The target was a SPOR domain-containing protein from Rhodocyclales, possibly a single domain of it.

Target sequence: MTKTVTGDFSSKDAMENVLDDLVSVGIPRENVFLATEQMQVKVITPDVTEREVTEILMRHNPTKMH

Starting antibody Fv, numbered sequentially along its heavy (H:) and light (L:) chains: VH: DVHLQESGPGLVKPSQSLSLTCYVTGYSITSIRILTWIRQFPGNKLEWMGYIFYDGYTAYNPSLKNRISITRDTSKNQFFLKLNSVTAEDTASYYCAALFAKGGIIEIYWGQGTTLTVSS VL: QIVLTQSPAIMSASPGEKVTLTCSASSTVDFYGIYWYQQKPGSSPKLWIYSTSNLASGVPARFSGSGSGTSYSLTISSLEAEDGASYFCHQAVSDYRTFGGGTKLEIK

This is the structural model for those sequences.
Amino acid sequence: MTKTVTGDFSSKDAMENVLDDLVSVGIPRENVFLATEQMQVKVITPDVTEREVTEILMRHNPTKMH
Amino acid sequence: DVHLQESGPGLVKPSQSLSLTCYVTGYSITSIRILTWIRQFPGNKLEWMGYIFYDGYTAYNPSLKNRISITRDTSKNQFFLKLNSVTAEDTASYYCAALFAKGGIIEIYWGQGTTLTVSS
Amino acid sequence: QIVLTQSPAIMSASPGEKVTLTCSASSTVDFYGIYWYQQKPGSSPKLWIYSTSNLASGVPARFSGSGSGTSYSLTISSLEAEDGASYFCHQAVSDYRTFGGGTKLEIK
């Protein structure tokens, strides 16, 4: 079962660093969506890895987590 | 070009701690996404031990979490593995590795490895 | 913990043959896929394929990766002598981030 984890960020640099952190721990690039007009990162992840993904996003000081 | 080299004692007695150093050259370790320790047992089985992120966050294999510590010294451009309470089952070749990620593309560079034997 | 099984442990083939190495997972790894590492005797492993089908830098085009769910493979379309090595699959879905036991590919 999968979930989408979404965070809002204050800079494009933060979003790009989140992407690179996610792929570095094994999340395929195809599962990470950068919505630059909304300043959002959306990640499709299995339930078993939702906590790790959320922790990665939180380390980049999101302005909002959904 | 990044280069990694492991260094350690070669031989450790049971119940003691092993300590390994990874010497990193060519890049600052604060610029490398993930620094990792992996070991390879006799018989070639590989085990991921843990890693440390560029910002200092660590994650460990649950089978080792009560015995393992990964730390770094950014001023020396080195990172370290400590494994407590070793047994003969910890005999392995130990590798450090550096993972780079940019634009969703990854590269991984490994050290040459160092053999550690746990024996009486 | 997800167990990765690579069987057989040793495989032999001649240059020019198509070779397929398999990796079976005890649970689905669909959303992370499988990494493959190549290791030659006396050397450290090298990343060969990541996220199931992406070739690492410098990997010859004769290599490909595929799979879904619990069944994954690495294929060499026309074997070359330099391809003799051990190949390990790896997954990052669980906290254990396990490796398969490896398949040693021997060139006849």

All structures and binding outcomes described here came from computational prediction, not from measurement.

## Mutant 1: H:33, H:57 and L:51

The mutations R to Y at position H:33, Y to W at position H:57 and S to I at position L:51 were together predicted to bind far worse than the starting design, which remained the incumbent. No reliable pose emerged. H:R33 had formed salt bridges with target D20 and D21, H:Y57 had engaged target E55 and R59, and L:S51 had grazed target P28. Losing the positive charge was a plausible cause, but was not isolated.

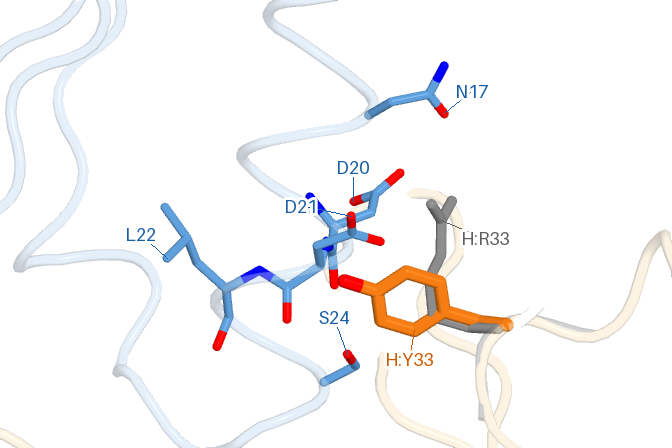
R to Y at position H:33, overlaid on the earlier pose near target D20 and D21, with the old side chain gray, the new one orange and target residues blue. The close-ups each come from a single predicted structure, whose polar contacts are dashed; only those that persist from model to model count as bonds in the text.

## Mutant 2: H:53

With F to R at position H:53, in CDR-H2, computed binding went up, and this mutant became the incumbent. The contacts did not readily explain why. The ring had packed on target D21 and V25, whereas the arginine sat near the like charge of target R59. Elsewhere, H:Y54 gained a hydrogen bond to R59 and L:F31 gained packing on target I27 and P28, but the salt bridges from H:R33 to D20 and H:D55 to R59 were lost.

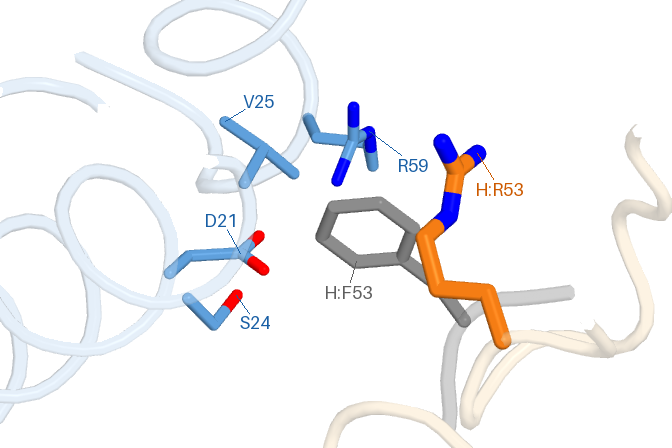
F to R at position H:53, with target D21, S24, V25 and R59.

## Mutant 3: L:35

Changing Y to E at position L:35, in CDR-L1, brought a large predicted loss. The tyrosine had only brushed target V23 and G26, and the glutamate made no lasting contact. Contacts shifted in both chains, suggesting that the ring supported the shape of the binding site, or that a charge was poorly tolerated there.

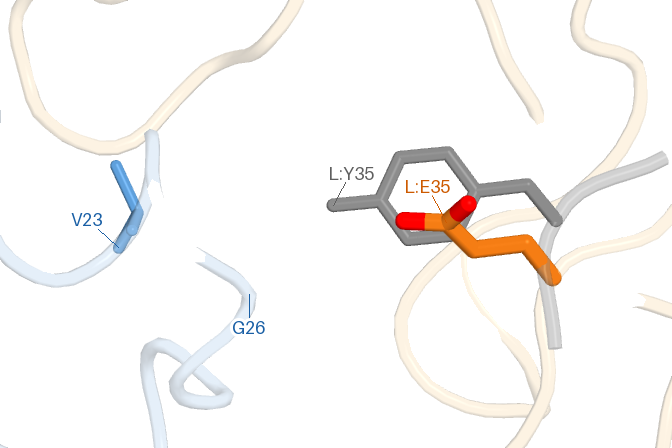
Y to E at position L:35, with target V23 and G26.

## Mutant 4: H:34, H:107 and L:54

Combining I to N at position H:34, E to R at position H:107 and N to L at position L:54 ranked lower than the incumbent. H:N34 hydrogen-bonded to the backbone of target S24, which the isoleucine had merely skimmed. H:107 had no stable target contact either way, and L:54 lost its faint touch on target E30. These changes gave no clear reason for the decline.

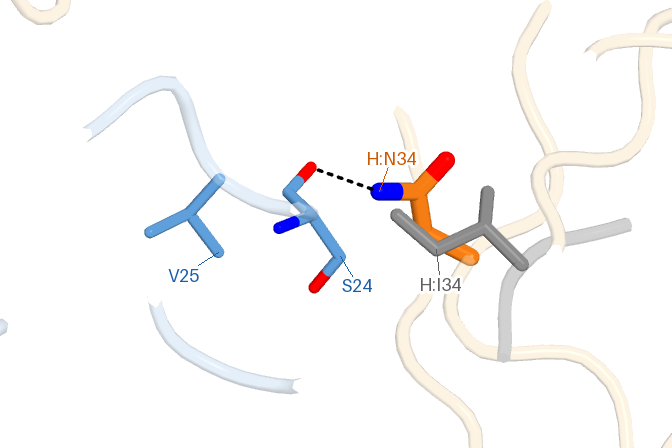
I to N at position H:34, with target S24 and V25.

## Mutant 5: H:55

Predicted binding was weaker with D to S at position H:55. The aspartate had lain at the edge of target R59, and the serine had no persistent contact. The neighbouring H:Y54 also lost its hydrogen bond to R59, so in this background the acid may have helped hold CDR-H2 near that arginine.

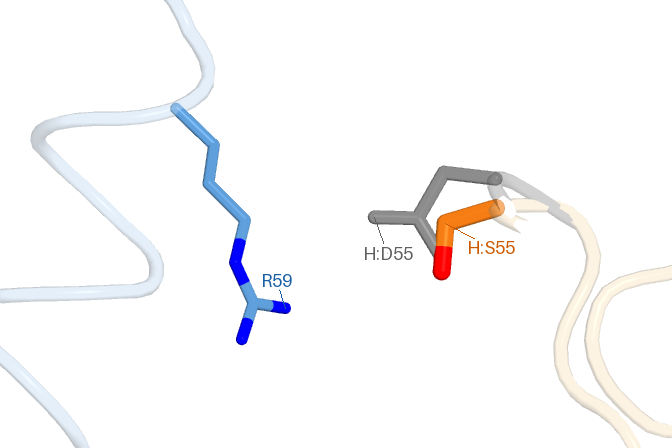
D to S at position H:55, with target R59.

## Mutant 6: H:34, H:99 and L:97

Computed binding fell sharply with I to G at position H:34, L to F at position H:99 and R to I at position L:97. H:L99 had packed on target S24, while H:I34 and L:R97 had lightly touched the same helix around V25. The mutant could not be placed with confidence. A cavity, crowding by the new ring or the lost charge could each have contributed.

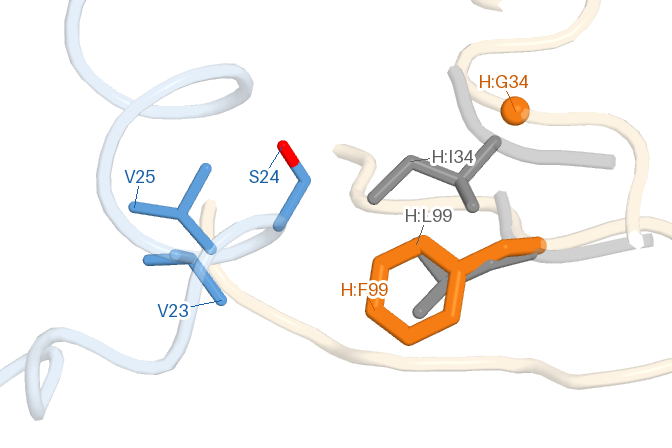
L to F at position H:99 and I to G at position H:34, with target V23, S24 and V25.

## Mutant 7: H:107

On its own, E to R at position H:107 left predicted binding about the same, and the incumbent stayed. Neither side chain at this CDR-H3 position held a contact with the target, which probably explained why a full charge reversal mattered so little, although H:R33 did lose its packing on target D21.

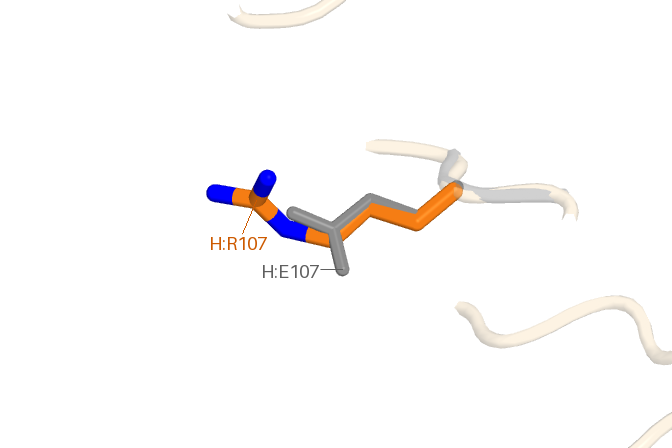
E to R at position H:107, with no target residue close enough to be drawn.

## Mutant 8: H:34, H:55 and L:54

Together, I to N at position H:34, D to S at position H:55 and N to L at position L:54 gave a predicted gain, and all were carried forward. H:N34 again bonded to the backbone of target S24, L:L54 packed on target R29, and H:S55 made no stable contact. H:R53 now formed a salt bridge with target D21, hydrogen-bonded to S24 and packed on V25.

Removing the nearby acid may have freed that arginine to engage the target. Yet these mutations had all appeared in lower-ranked mutants, so the benefit seemed to depend on the combination.

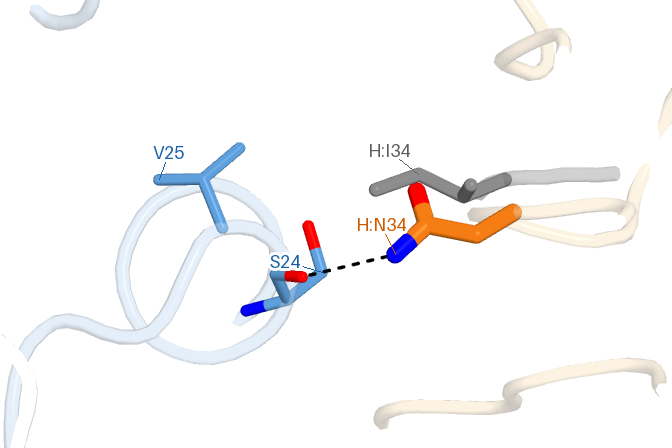
I to N at position H:34, shown beside target S24 and V25.

## Mutant 9: H:53, H:101 and H:102

Predicted binding was much weaker after R to F at position H:53, A to S at position H:101 and K to R at position H:102. The restored ring packed on target D21, S24 and V25 but could not supply the arginine's salt bridge or hydrogen bond. H:S101 added a hydrogen bond to target D20, H:R102 remained marginal, and H:G103 lost its backbone bond to target E16. Mutant 2 pointed toward H:53 as a cause, though the CDR-H3 changes could have shared the blame.

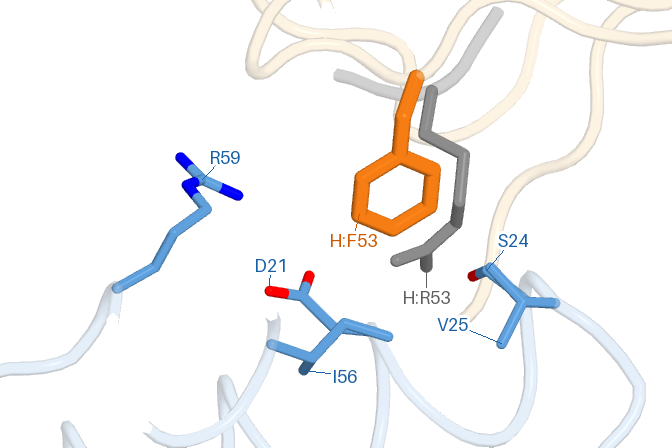
R to F at position H:53, with the earlier binder overlaid on the new pose near target D21, S24 and V25.

## Mutant 10: H:54

Replacing Y with T at position H:54 ranked lower. The tyrosine had both packed against target D21 and hydrogen-bonded to it, and the threonine did neither. It retained a hydroxyl, but was presumably too short to deliver it to the target.

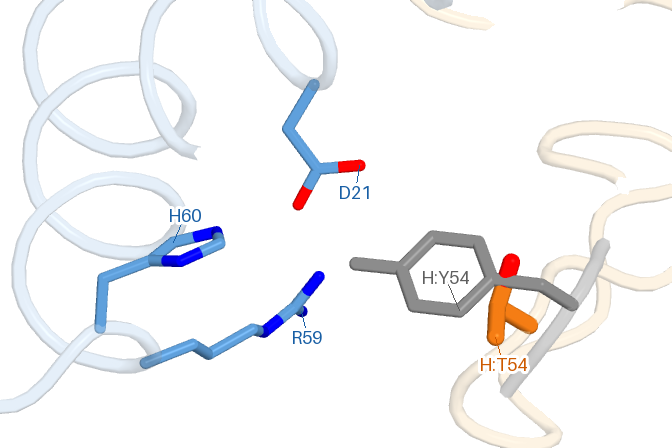
Y to T at position H:54, with target D21, R59 and H60.

## Mutant 11: H:33

A large predicted loss followed R to N at position H:33, in CDR-H1. The arginine had stretched along the target helix, hydrogen-bonding to N17, packing on D20 and S24, and forming a salt bridge with D21. Asparagine kept only the S24 packing, and contacts in other loops also fell away. This single mutation suggested that the acidic helix face needed length and positive charge, beyond polarity alone.

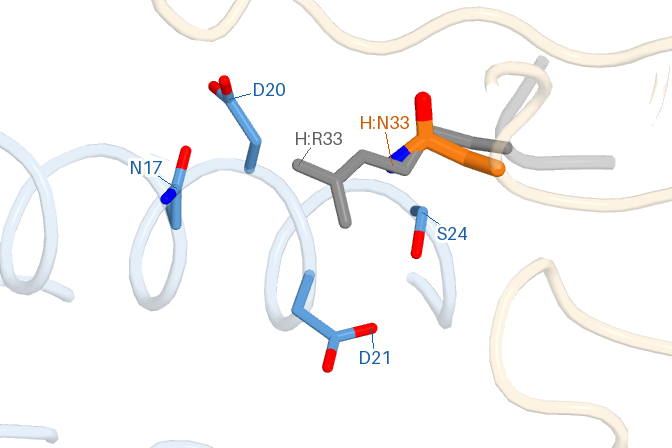
R to N at position H:33, with target N17, D20, D21 and S24.

## Mutant 12: H:33, H:101 and L:32

The set of R to I at position H:33, A to L at position H:101 and Y to N at position L:32 ranked far lower. It yielded no dependable pose. Isoleucine could not pair with target D21, leucine added bulk where alanine had fitted against target D20, and asparagine replaced a ring resting on target T49. Losing H:R33 might have sufficed, leaving the other effects unknown.

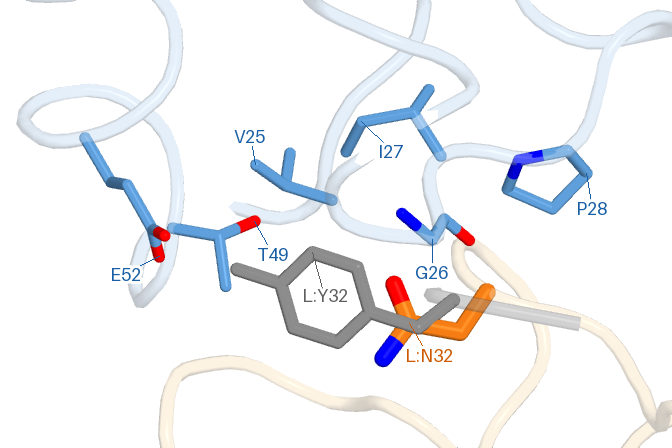
Y to N at position L:32, overlaid on the earlier pose near target V25 to P28, T49 and E52.

## Mutant 13: L:31

Computed binding went down steeply with F to T at position L:31. The phenylalanine in CDR-L1 had packed on target T2 and P46, while the threonine made no sustained contact. Heavy-chain contacts with target V25 and E16 disappeared too. Aromatic rings stack well on proline, and this one probably anchored the light-chain side of the interface.

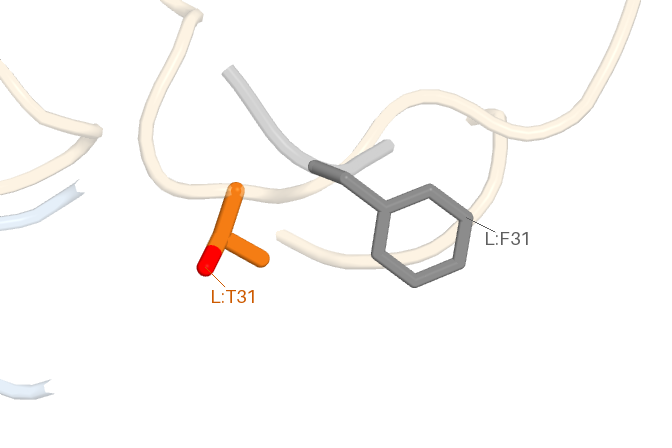
F to T at position L:31, with the earlier binder overlaid on the new pose and no target residue close enough to be drawn.

## Mutant 14: H:33, H:101 and L:92

A mutant carrying R to Y at position H:33, A to N at position H:101 and A to M at position L:92 was predicted to bind far worse. Its placement was too uncertain to assign contacts. The arginine facing target D21 was gone, and larger side chains replaced alanines beside target D20 and V25. Crowding was possible, but could not be separated from the lost charge.

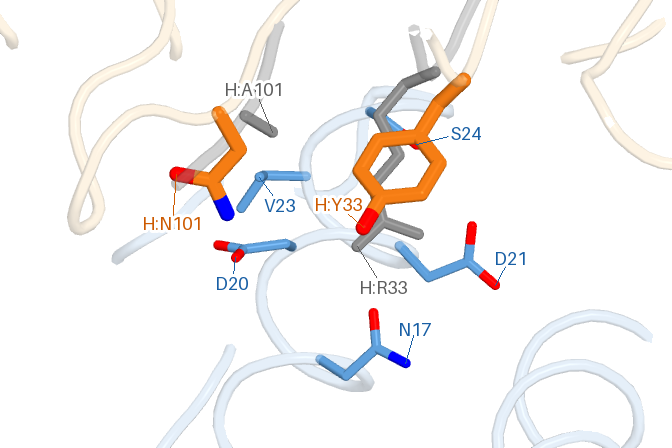
R to Y at position H:33 and A to N at position H:101, overlaid on the earlier pose near target N17, D20, D21 and S24.

## Mutant 15: H:54

With Y to L at position H:54, the predicted loss was large. Leucine preserved neither the packing nor the hydrogen bond to target D21, and L:S51 lost its hold on target P28 and R29. Alongside the threonine result, this implied that neither a short hydroxyl nor hydrophobic bulk could replace tyrosine's long, polar-tipped ring.

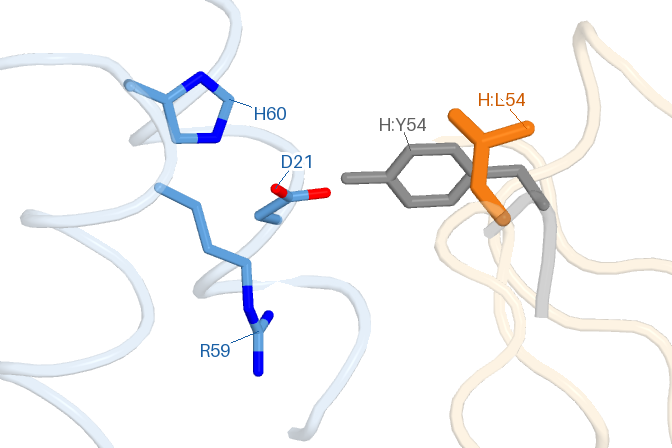
Y to L at position H:54, with target D21, R59 and H60.

## Mutant 16: L:32

Predicted binding was stronger with Y to R at position L:32, making this the new incumbent. The tyrosine had packed on target T49. The arginine instead formed a salt bridge with target E52, hydrogen-bonded to the backbone of V25 and lay against G26. Its long, positive side chain appeared well suited to bridging an acid and a helix end.

Next door, L:F31 gained packing on target I27, P28 and T49. These gains apparently outweighed the loss of H:R53 packing on V25 and of the bond from L:S51 to the R29 backbone.

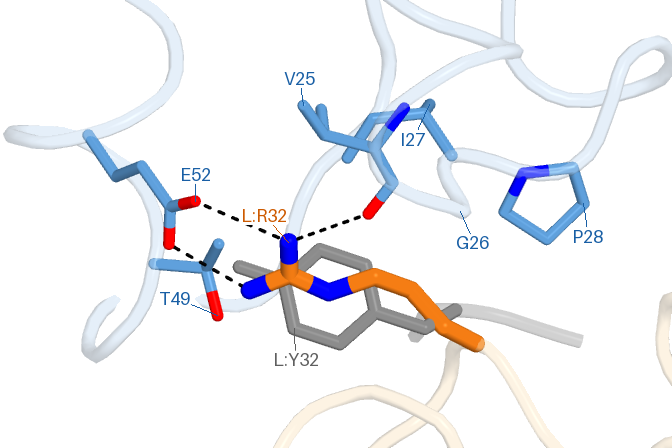
Y to R at position L:32, with target V25 to P28, T49 and E52.

## Mutant 17: H:102

Swapping K to H at position H:102 made no appreciable difference to computed binding and was not kept. Both side chains only grazed target E16 and D20. Despite those nearby acids, the lysine's charge seemed to contribute little, perhaps because this part of CDR-H3 bound mainly through its backbone.

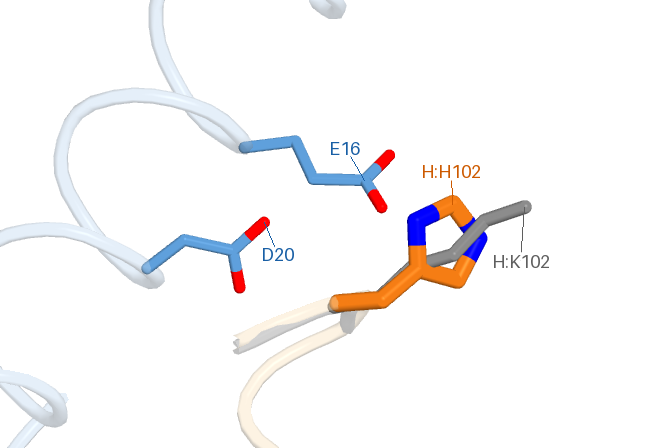
K to H at position H:102, with target E16 and D20.

## Mutant 18: H:34

The mutation N to S at position H:34 was predicted to bind worse. Asparagine had hydrogen-bonded to the backbone of target S24, whereas the shorter serine apparently could not reach it. H:R33 regained packing on target D21 without making up the difference. This supported a role for the amide, though it did not apportion the gain in mutant 8.

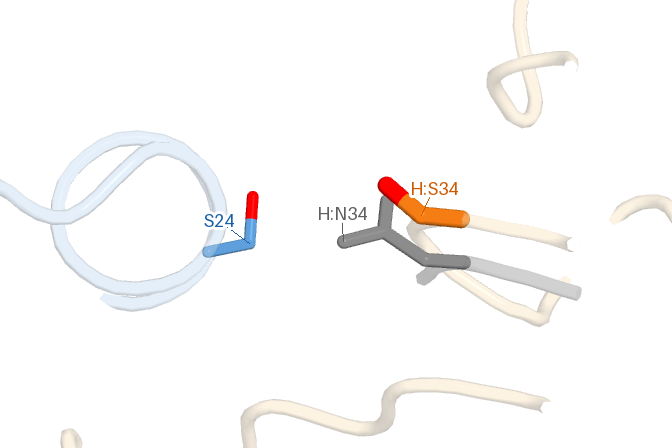
N to S at position H:34, with target S24.

## The best design and what the predictions favored

Mutant 16 was the best design, with a confidently modelled interface and far stronger predicted binding than the start. It carried I to N at position H:34, F to R at position H:53, D to S at position H:55, Y to R at position L:32 and N to L at position L:54.

Final sequence: VH: DVHLQESGPGLVKPSQSLSLTCYVTGYSITSIRNLTWIRQFPGNKLEWMGYIRYSGYTAYNPSLKNRISITRDTSKNQFFLKLNSVTAEDTASYYCAALFAKGGIIEIYWGQGTTLTVSS VL: QIVLTQSPAIMSASPGEKVTLTCSASSTVDFRGIYWYQQKPGSSPKLWIYSTSLLASGVPARFSGSGSGTSYSLTISSLEAEDGASYFCHQAVSDYRTFGGGTKLEIK

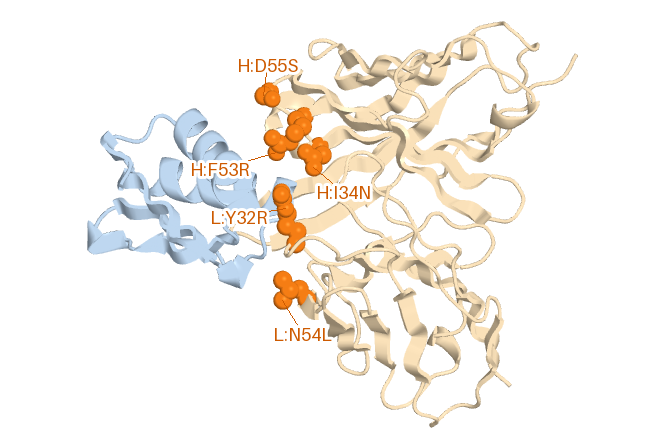
The whole final complex, with the target pale blue, the binder pale orange and side chains that differ from the start shown as orange spheres.

The predictions favored long, positive side chains at H:33 and H:53 and a tyrosine at H:54, all converging on target D21. An asparagine at H:34 reached the backbone of target S24. In CDR-H3, H:A101 and the backbones of H:G103 and H:G104 met target D20, while H:L99 and H:I106 packed on S24 and V23. On the light chain, the predictions favored a large ring at L:31 against target I27, P28, P46 and T49, and an arginine at L:32 linking target E52 to the V25 backbone.

They argued against removing H:R33, shortening H:34, H:54 or L:31, and placing an acid at L:35. Larger residues at H:99, H:101 and L:92 appeared only in poorly ranked combinations, so their individual costs remained uncertain. Changing charge at the peripheral H:102 and H:107 offered no predicted benefit. H:S55 and L:L54 were favored only together with H:N34, and were best treated as a set.